# Designing a nanobody against an Asp23/Gls24 protein

The target is an Asp23/Gls24 family envelope stress response protein from Rhodococcus.

Target sequence: MTTPAEPAELAAAAALQVPGVAELHGGAFGEVATYLPGRRVTGIRLGADTCAVHLVVEYPADLYAVAAAVRDRLRPLVGVPVDVTIEDLRTPSPDGEHPTSEVTQ

Starting nanobody, numbered sequentially along the chain: QVQLVESGGGLVRPGGSLRLSCAASGSISSFASIGWYRQAPGKQRELVARITAVGITFYADSVKGRFTISRDNAKNAVYLQMNSLKPEDTAVYYCNARTRDDGAKQYWGQGTQVTVSS

In silico complex, binder last:
């Protein structure tokens, strides 16, 4: 039997399934993560009372719609409020990345 | 108005076991999550365990492998089975429920005392 996935791992997998999410982002200094024995989950900080999720989103996209979909997808999994931050946008060309903007609810 | 009532606390020796129960006045399936926090004298309240509406469980590192949270929708109750108890588990244990909307609104029970002492 394998060890069941931790809640933060389930949250990361669910966030990546939302259309428009390119990847998870660990913050400017790698500070957004959940630490597990022997591993970490980048882009998810699952605390006792909140869940922070940091994203890179595909461009062009409706940033509010992507953020809302991530919140709705994660909320039943984590059982606490979900705060979504969009750190960066990914363009069709990797050399065309642009500065990010923060999206909040 | 949701009311949560804890029971099952008491005095137990180190290595012993207790089972806490949380009874709710409303359907527990209507919450985003329900769980247990604890507070020892002079310390901040801390999360012990949580179970979500879809059955995903979360445990504080200090209790993993020793405590098990479970839910019985037919009895409308949530349980915390506490095994291998240690003196540092001594605290008032509170039941907590979070609403389905965004999980920000919370309901708290009055607490039940757990004392682990030789």
């Amino acid at each position: 039997m394998t060890t069941p996935a931790e809640p933060a791992e389930l949250a990361a997998a669910a966030a990546l399934q939302v259309p428009g999410v390119a990847e998870l982002h660990g913050g400017a200094f790698g500070e957004v993560a959940t630490y597990l024995p022997g591993r970490r989950v980048t882009g998810i900080r699952l605390g006792a009372d909140t869940c922070a999720v940091h994203l890179v989103v595909e461009y062009p996209a409706d940033l509010y719609a992507v953020a809302a979909a991530v919140r709705d997808r994660l909320r039943p999994l984590v059982g606490v409020p979900v705060d979504v931050t969009i750190e960066d946008l990914r363009t069709p060309s990797p050399d065309g990345e642009h500065p990010t903007s923060e999206v909040t609810q | 108005q949701v009311q949560l009532v804890e029971s099952g606390g008491g005095l137990v020796r180190p290595g012993g076991s207790l089972r806490l129960s949380c009874a709710a006045s409303g359907s527990i399936s209507s919450f985003a999550s329900i769980g247990w926090y604890r507070q020892a004298p002079g310390k901040q309240r801390e999360l012990v365990a949580r179970i979500t509406a879809v059955g995903i469980t979360f445990y504080a590192d200090s209790v993993k492998g020793r405590f098990t949270i479970s839910r019985d929708n037919a009895k409308n109750a949530v349980y915390l089975q506490m095994n291998s108890l240690k003196p540092e588990d001594t605290a008032v244990y509170y039941c907590n429920a979070r609403t389905r909307d965004d999980g920000a609104k919370q309901y708290w029970g009055q607490g039940t005392q757990v004392t682990v002492s030789s």

All structures and binding effects here come from computation, not experiment.

## CDR2 and its neighbours

What happens when the binder takes F58→L and D101→Q? In CDR2, F58 rests against the target's P7 and L46, while D101 in CDR3 makes a backbone hydrogen bond to the target's R75. Predicted affinity is far lower, so the starting design remains the incumbent, the best so far. L58 keeps both partners, but Q101 finds no stable contact, and the binder shifts, pulling its V54 off the target's P76 and L77. Either mutation could be responsible.

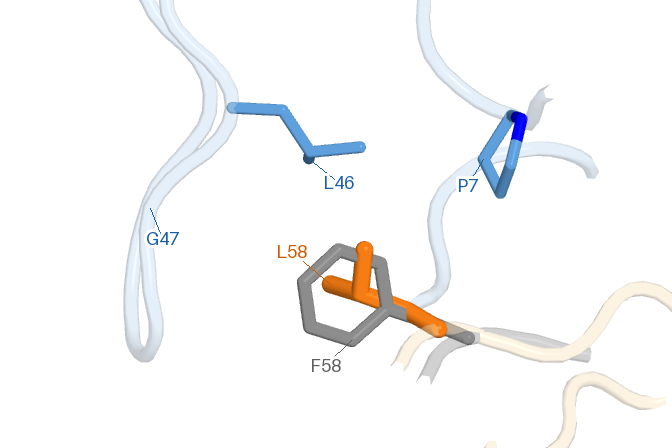
F58→L beside the target's P7, L46 and G47, with the old side chain gray, the new one orange and target residues blue. Each close-up shows one of several predicted models, with close polar atoms joined by dashes; the text counts only contacts that most of the models share.

How does R50→Y fare with D101→N? The binder's R50, in CDR2, hydrogen-bonds to the backbone of the target's A48 and leans on V80; D101 bonds to the target's R75. The variant comes out far behind in the prediction, with no reliable placement on the target. A rigid tyrosine may be unable to copy arginine's reach and hydrogen bonding.

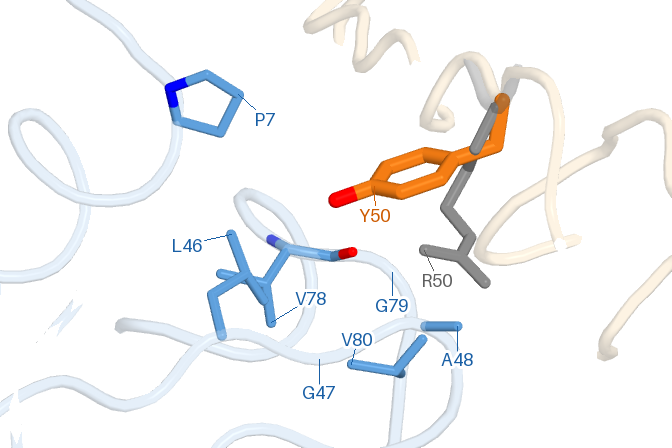
R50→Y overlaid on the earlier pose, near the target's A48 and V80.

What about T52→H with D101→L? In CDR2, T52 hydrogen-bonds to the target's P76 backbone and nestles against L77 and V78, while D101 bonds to the target's R75. The pair is predicted to weaken binding greatly, and no dependable pose emerges. Histidine may be too bulky here, though D101→L could also contribute.

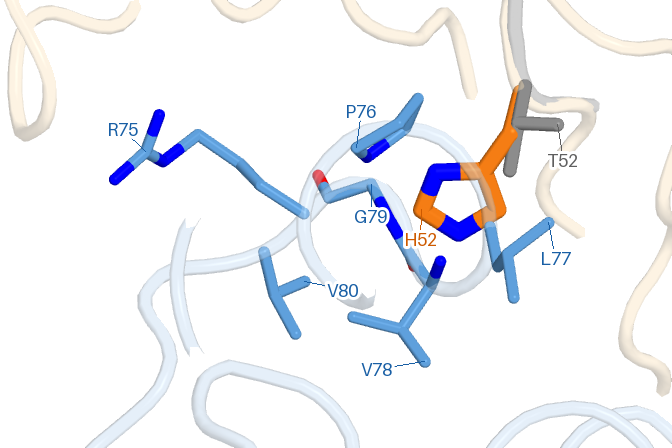
T52→H overlaid on the earlier pose, by the target's P76, L77 and V78.

Can R50→K and D101→T stand in for the originals? The old residues bond to the target's A48 and R75, respectively. Predicted affinity falls sharply, and the binding position becomes uncertain. Lysine preserves the charge but lacks arginine's broad hydrogen-bonding group, which may matter, although the second mutation clouds the comparison.

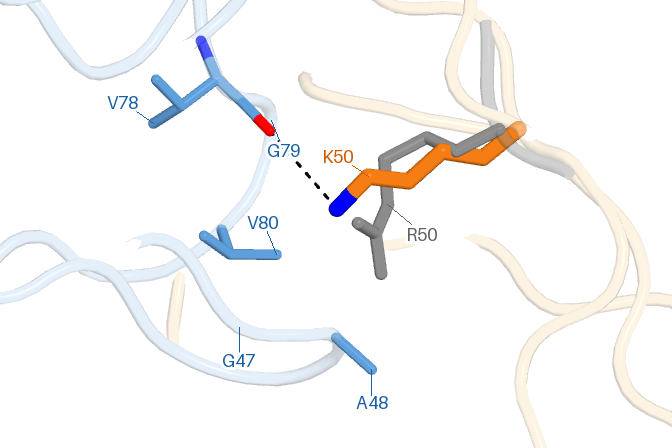
R50→K near the target's A48, G79 and V80.

What do A53→V and I56→V do in CDR2? A53 has no lasting contact, whereas I56 lies against the target's P7, L10 and L77. This variant comes out ahead in the prediction and becomes the incumbent. V53 reaches the target's P76, and V56 keeps isoleucine's partners. Added nonpolar contact with the proline ring is a plausible reason, though neither mutation is tested alone.

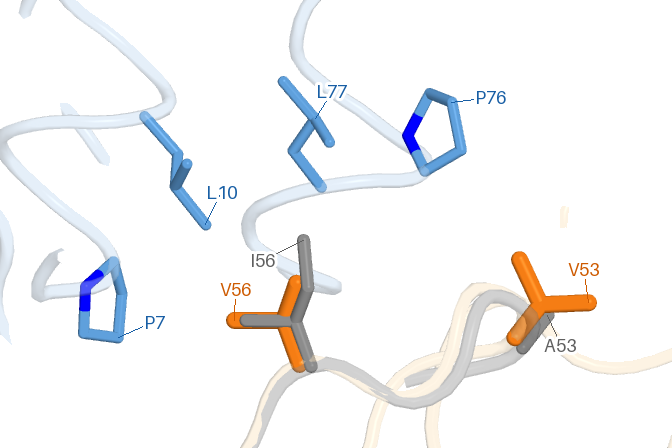
I56→V and A53→V with the target's P7, L10, P76 and L77.

## CDR3 and the surface around the target's R75

How does the binder respond to R100→L and G103→D in CDR3? R100 grazes the target's R75, and G103 grazes R75 and P81. Predicted affinity is about the same, so the incumbent stays. L100 makes a backbone hydrogen bond to R75 and touches P76, while D103 has no steady partner. The binder's T52 gains a bond to the target's L77 backbone, but D101 loses its bond to R75. The binder's D102 forms a salt bridge with R75 yet nears the target's like-charged D72. Gains and losses may cancel.

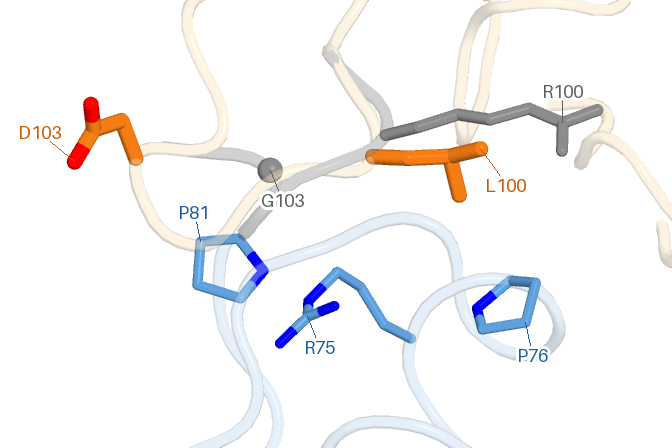
R100→L and G103→D near the target's R75, P76 and P81.

Does F58→R with R100→I make a difference? F58 sits against the target's P7 and L46, and R100 only brushes its R75. The prediction is essentially level, and neither mutation is kept. R58 retains the packing and adds hydrogen bonds to the target's L46 and G47 backbone, while I100 stays marginal. Those bonds may simply offset the loss of the aromatic ring.

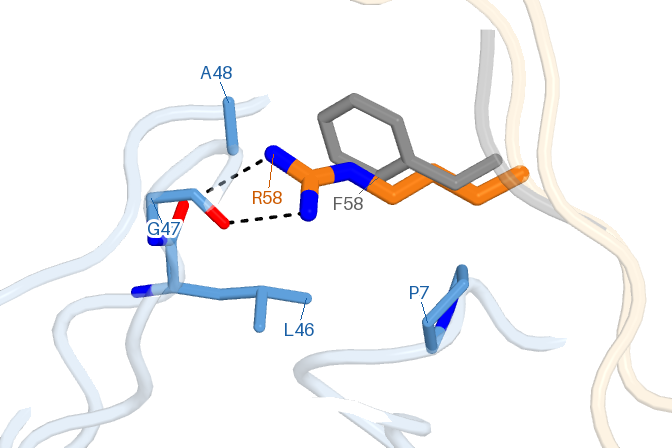
F58→R beside the target's P7, L46 and G47.

What if A32→V, R100→L, D101→E and G103→D come together? A32 in CDR1 skims the target's G79; R100 and G103 skim its R75, G103 also P81; and D101 bonds to R75. Predicted affinity is higher, and all four mutations enter the incumbent. V32 packs against G79, L100 makes a backbone bond to R75, and E101 has no stable contact. D103 now lies against R75 and P81, forming a salt bridge with R75. Since R100→L and G103→D alone made no clear difference, one or both of the other mutations seem necessary, perhaps to seat the loop.

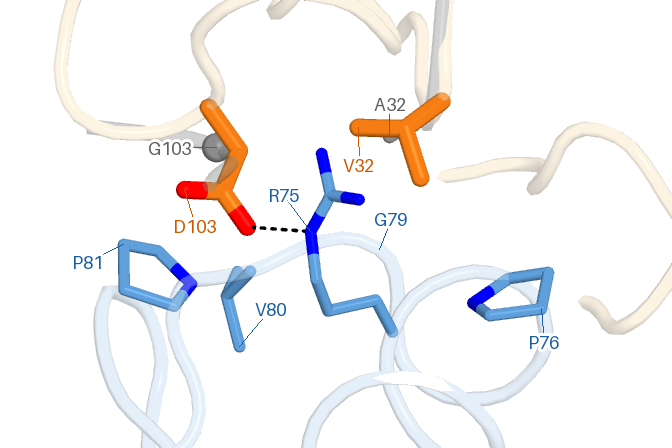
G103→D and A32→V near the target's R75, G79 and P81.

## The target's A48 and P76–G79 backbone

What follows from R50→A and L100→S? R50 bonds to the target's A48 backbone, and L100 to its R75. The combination is predicted to weaken binding severely, leaving no trustworthy pose. Alanine cannot supply R50's side-chain hydrogen bond. Every variant replacing this arginine does badly, suggesting that it is an anchor, though each carries another mutation.

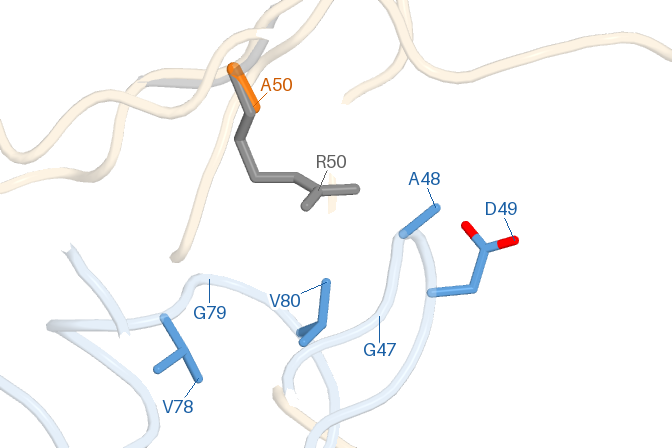
R50→A overlaid on the earlier pose, near the target's G47, A48 and V80.

How do T52→V and L100→V compare with the incumbent? T52 bonds to the target's P76 backbone and contacts L77 and V78; L100 bonds to its R75. The variant falls behind in the prediction. V100 keeps its backbone bond, whereas V52 touches the target's L77 and G79 but loses the bond to P76. Valine has nearly threonine's shape, so the missing hydroxyl is the likely cost.

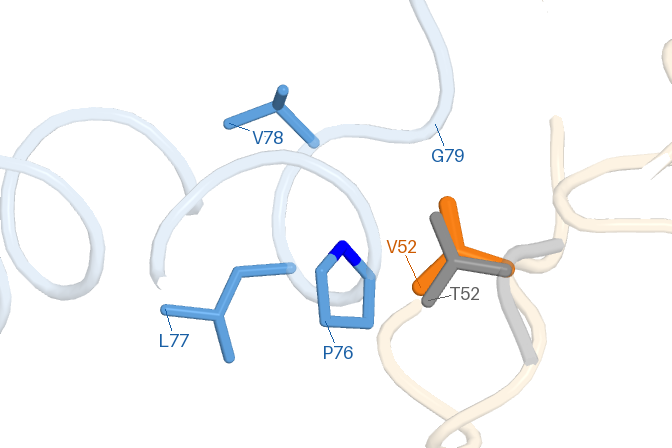
T52→V against the target's P76, L77 and G79.

## The edges of the interface

What is the effect of F58→E with Q106→N? F58 covers the target's P7 and L46, and Q106 in CDR3 lightly touches its D49. Predicted affinity is much lower, with no settled pose. Glutamate may suit this nonpolar patch poorly: unlike the tolerated arginine, it is short and cannot donate hydrogen bonds to backbone carbonyls.

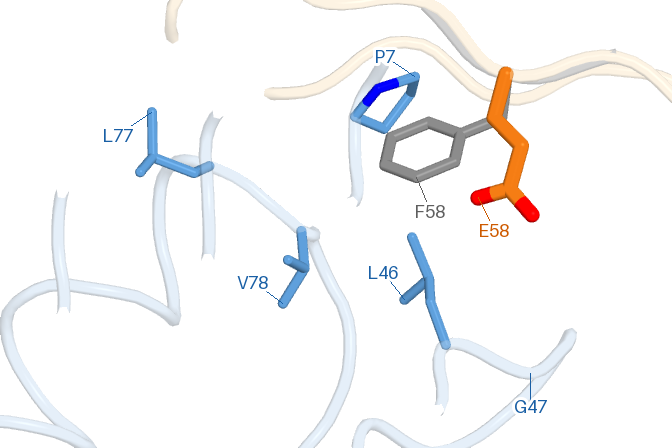
F58→E overlaid on the earlier pose, by the target's P7 and L46.

Where do V54→M and D103→R lead? V54 in CDR2 contacts the target's P76 and L77, while D103 touches its P81 and pairs with R75. The changes are predicted to weaken binding. M54 keeps valine's partners; R103 stays on P81 but trades R75 for a salt bridge with the target's D83. The binder's V32 and T52 gain contacts with P76 and L77, respectively, but L100 loses its bond to R75. Loosening the hold on R75 probably outweighs the gains.

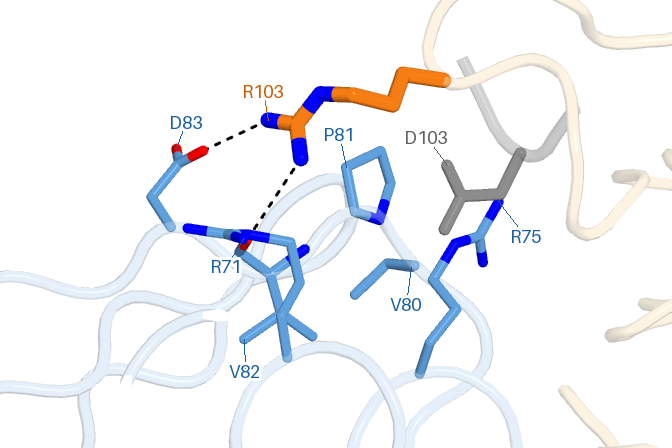
D103→R among the target's R75, P81 and D83.

How about F58→Q with D103→W? F58 lies on the target's P7 and L46, and D103 on its R75 and P81. This variant lands far behind in the prediction and cannot be placed with confidence. It gives up both an aromatic contact and a salt bridge, and either loss may matter.

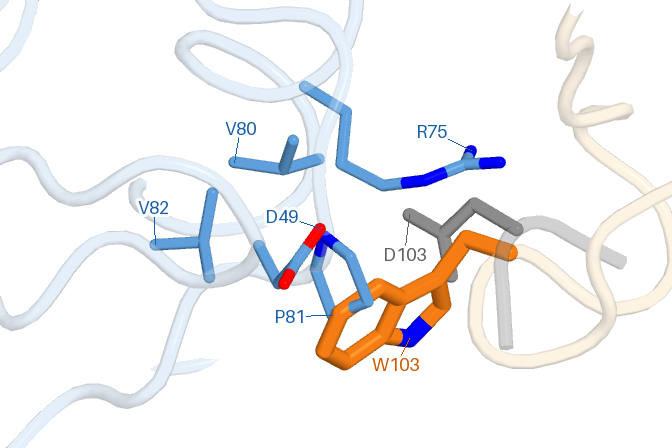
D103→W overlaid on the earlier pose, near the target's R75 and P81.

What do T52→Y and F58→S bring? T52 bonds to the target's P76 and touches L77 and V78; F58 meets its P7 and L46. Predicted affinity drops steeply, and the pose is unresolved. Tyrosine may crowd threonine's small site, as histidine might, while serine offers little surface for packing.

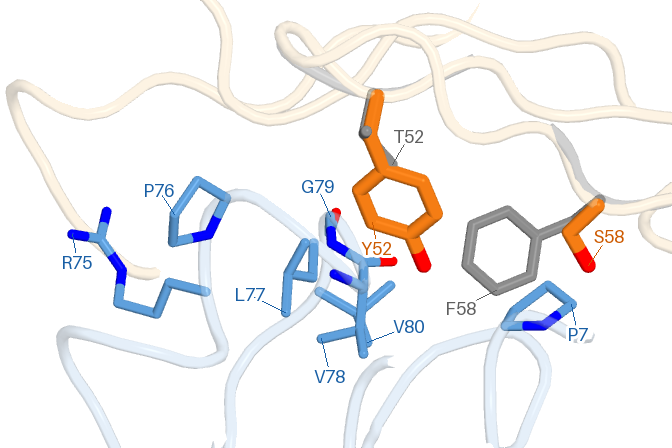
T52→Y and F58→S overlaid on the earlier pose, near the target's P7, P76, L77 and V78.

What happens with S33→P and F58→W? S33 in CDR1 sits against the target's G79 and hydrogen-bonds to its backbone, while F58 contacts the target's P7 and L46. The prediction puts this variant well behind, without a credible pose. Proline has neither a hydroxyl nor a backbone NH to donate a bond, and tryptophan may be too wide for its site.

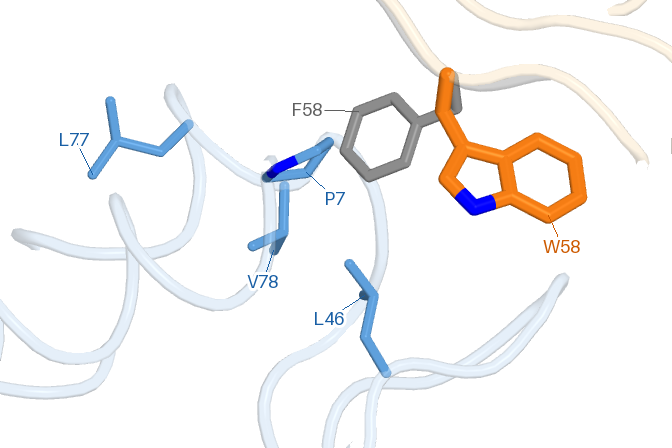
F58→W overlaid on the earlier pose, beside the target's P7 and L46.

## Along CDR3 and its surroundings

How do R98→Y and T99→Y perform in CDR3? R98 forms a salt bridge with the target's D49 and rests on V80 and P81; T99 grazes its R75. Predicted affinity is lower. Y98 preserves the packing, Y99 makes a backbone bond to R75, and the binder's R50 picks up the target's V80. The lost salt bridge probably costs more than these additions return.

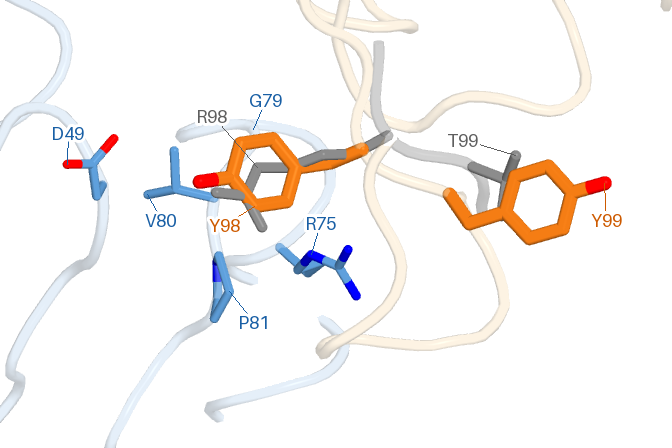
R98→Y and T99→Y near the target's D49, R75, V80 and P81.

And T99→D with K105→L? T99 just brushes the target's R75, and K105, also in CDR3, has no regular contact. The pair is predicted to strengthen binding and joins the incumbent. D99 makes a backbone hydrogen bond to R75, while L105 stays clear of the target. That bond may help, as may a more negative loop near R75, but the contacts cannot apportion the credit.

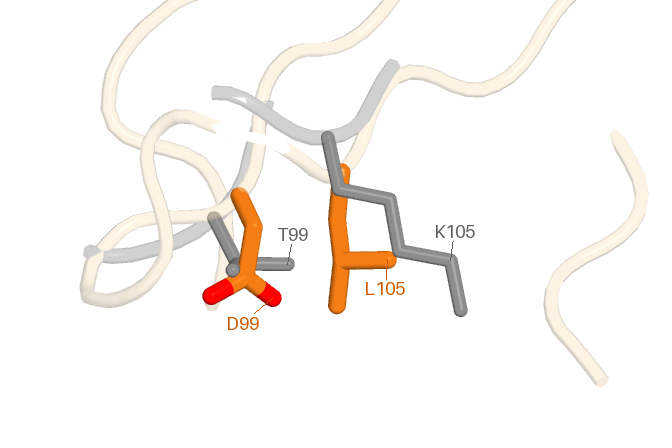
Close-up of the binder's T99→D and K105→L.

What comes of T57→R and L100→Y? T57 in CDR2 skims the target's P7, and L100 bonds to its R75. Predicted affinity hardly moves, so the incumbent stands. R57 remains peripheral, Y100 keeps the bond, and the binder's V56 gains contact with the target's L77. Because position 100 bonds through its backbone, its side chain probably has some freedom.

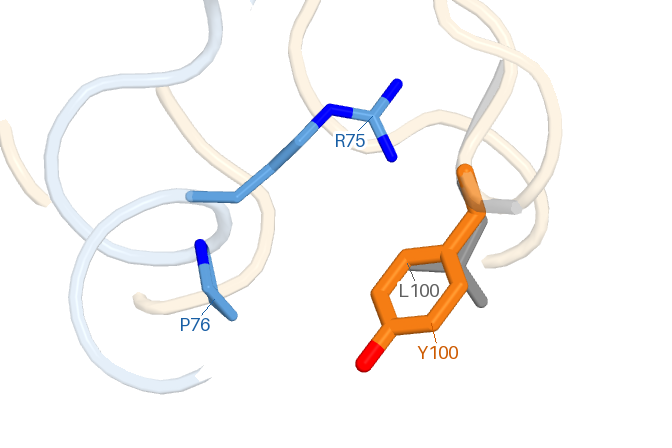
L100→Y beside the target's R75 and P76.

What changes with V32→I and E101→R? V32 packs against the target's R75 and G79, and E101 is only in glancing contact with R75. The variant ties in the prediction and is not adopted. I32 extends to the target's P76 and R101 stays marginal, but the binder's D103 loses its packing against R75. One contact seems to be traded for another.

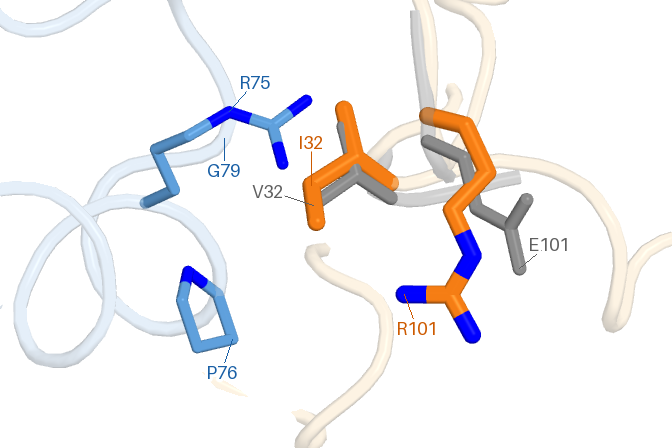
V32→I and E101→R near the target's R75, P76 and G79.

## The interface as a whole

The best design carries A32→V, A53→V, I56→V, T99→D, R100→L, D101→E, G103→D and K105→L. Its predicted affinity is far higher than the starting design's, and its interface is modelled with confidence.

Final sequence: QVQLVESGGGLVRPGGSLRLSCAASGSISSFVSIGWYRQAPGKQRELVARITVVGVTFYADSVKGRFTISRDNAKNAVYLQMNSLKPEDTAVYYCNARDLEDDALQYWGQGTQVTVSS

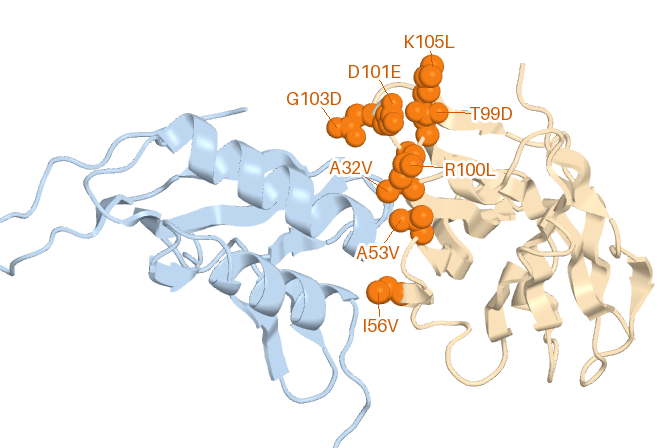
The final complex, with the target pale blue, the binder pale orange and side chains that differ from the start as orange spheres.

The predictions favor a binder that grips the target's R75–P81 stretch. Small hydroxyl residues, the binder's S33 and T52, hydrogen-bond to the backbone of G79 and P76. Valines at binder positions 32, 53, 54 and 56 cover nonpolar surface around the target's G79, P76, L77, P7 and L10. Position 58 suits phenylalanine or arginine against the target's P7.

Polar anchors complete the fit. The binder's R50 and framework Y37 bond to the target's A48 backbone, with Y37 also reaching D49. Salt bridges join the binder's R98 to the target's D49, K64 to E6, and D103 to R75, which also takes backbone bonds from binder positions 99 and 100. Y37 and K64 are never varied, so their importance is untested.

Because mutations come in groups, the cautions are inferences. The predictions favor keeping R50, S33 and the charges at 98 and 103, avoiding bulk or loss of the hydroxyl at 52, and avoiding shorter polar residues or tryptophan at 58.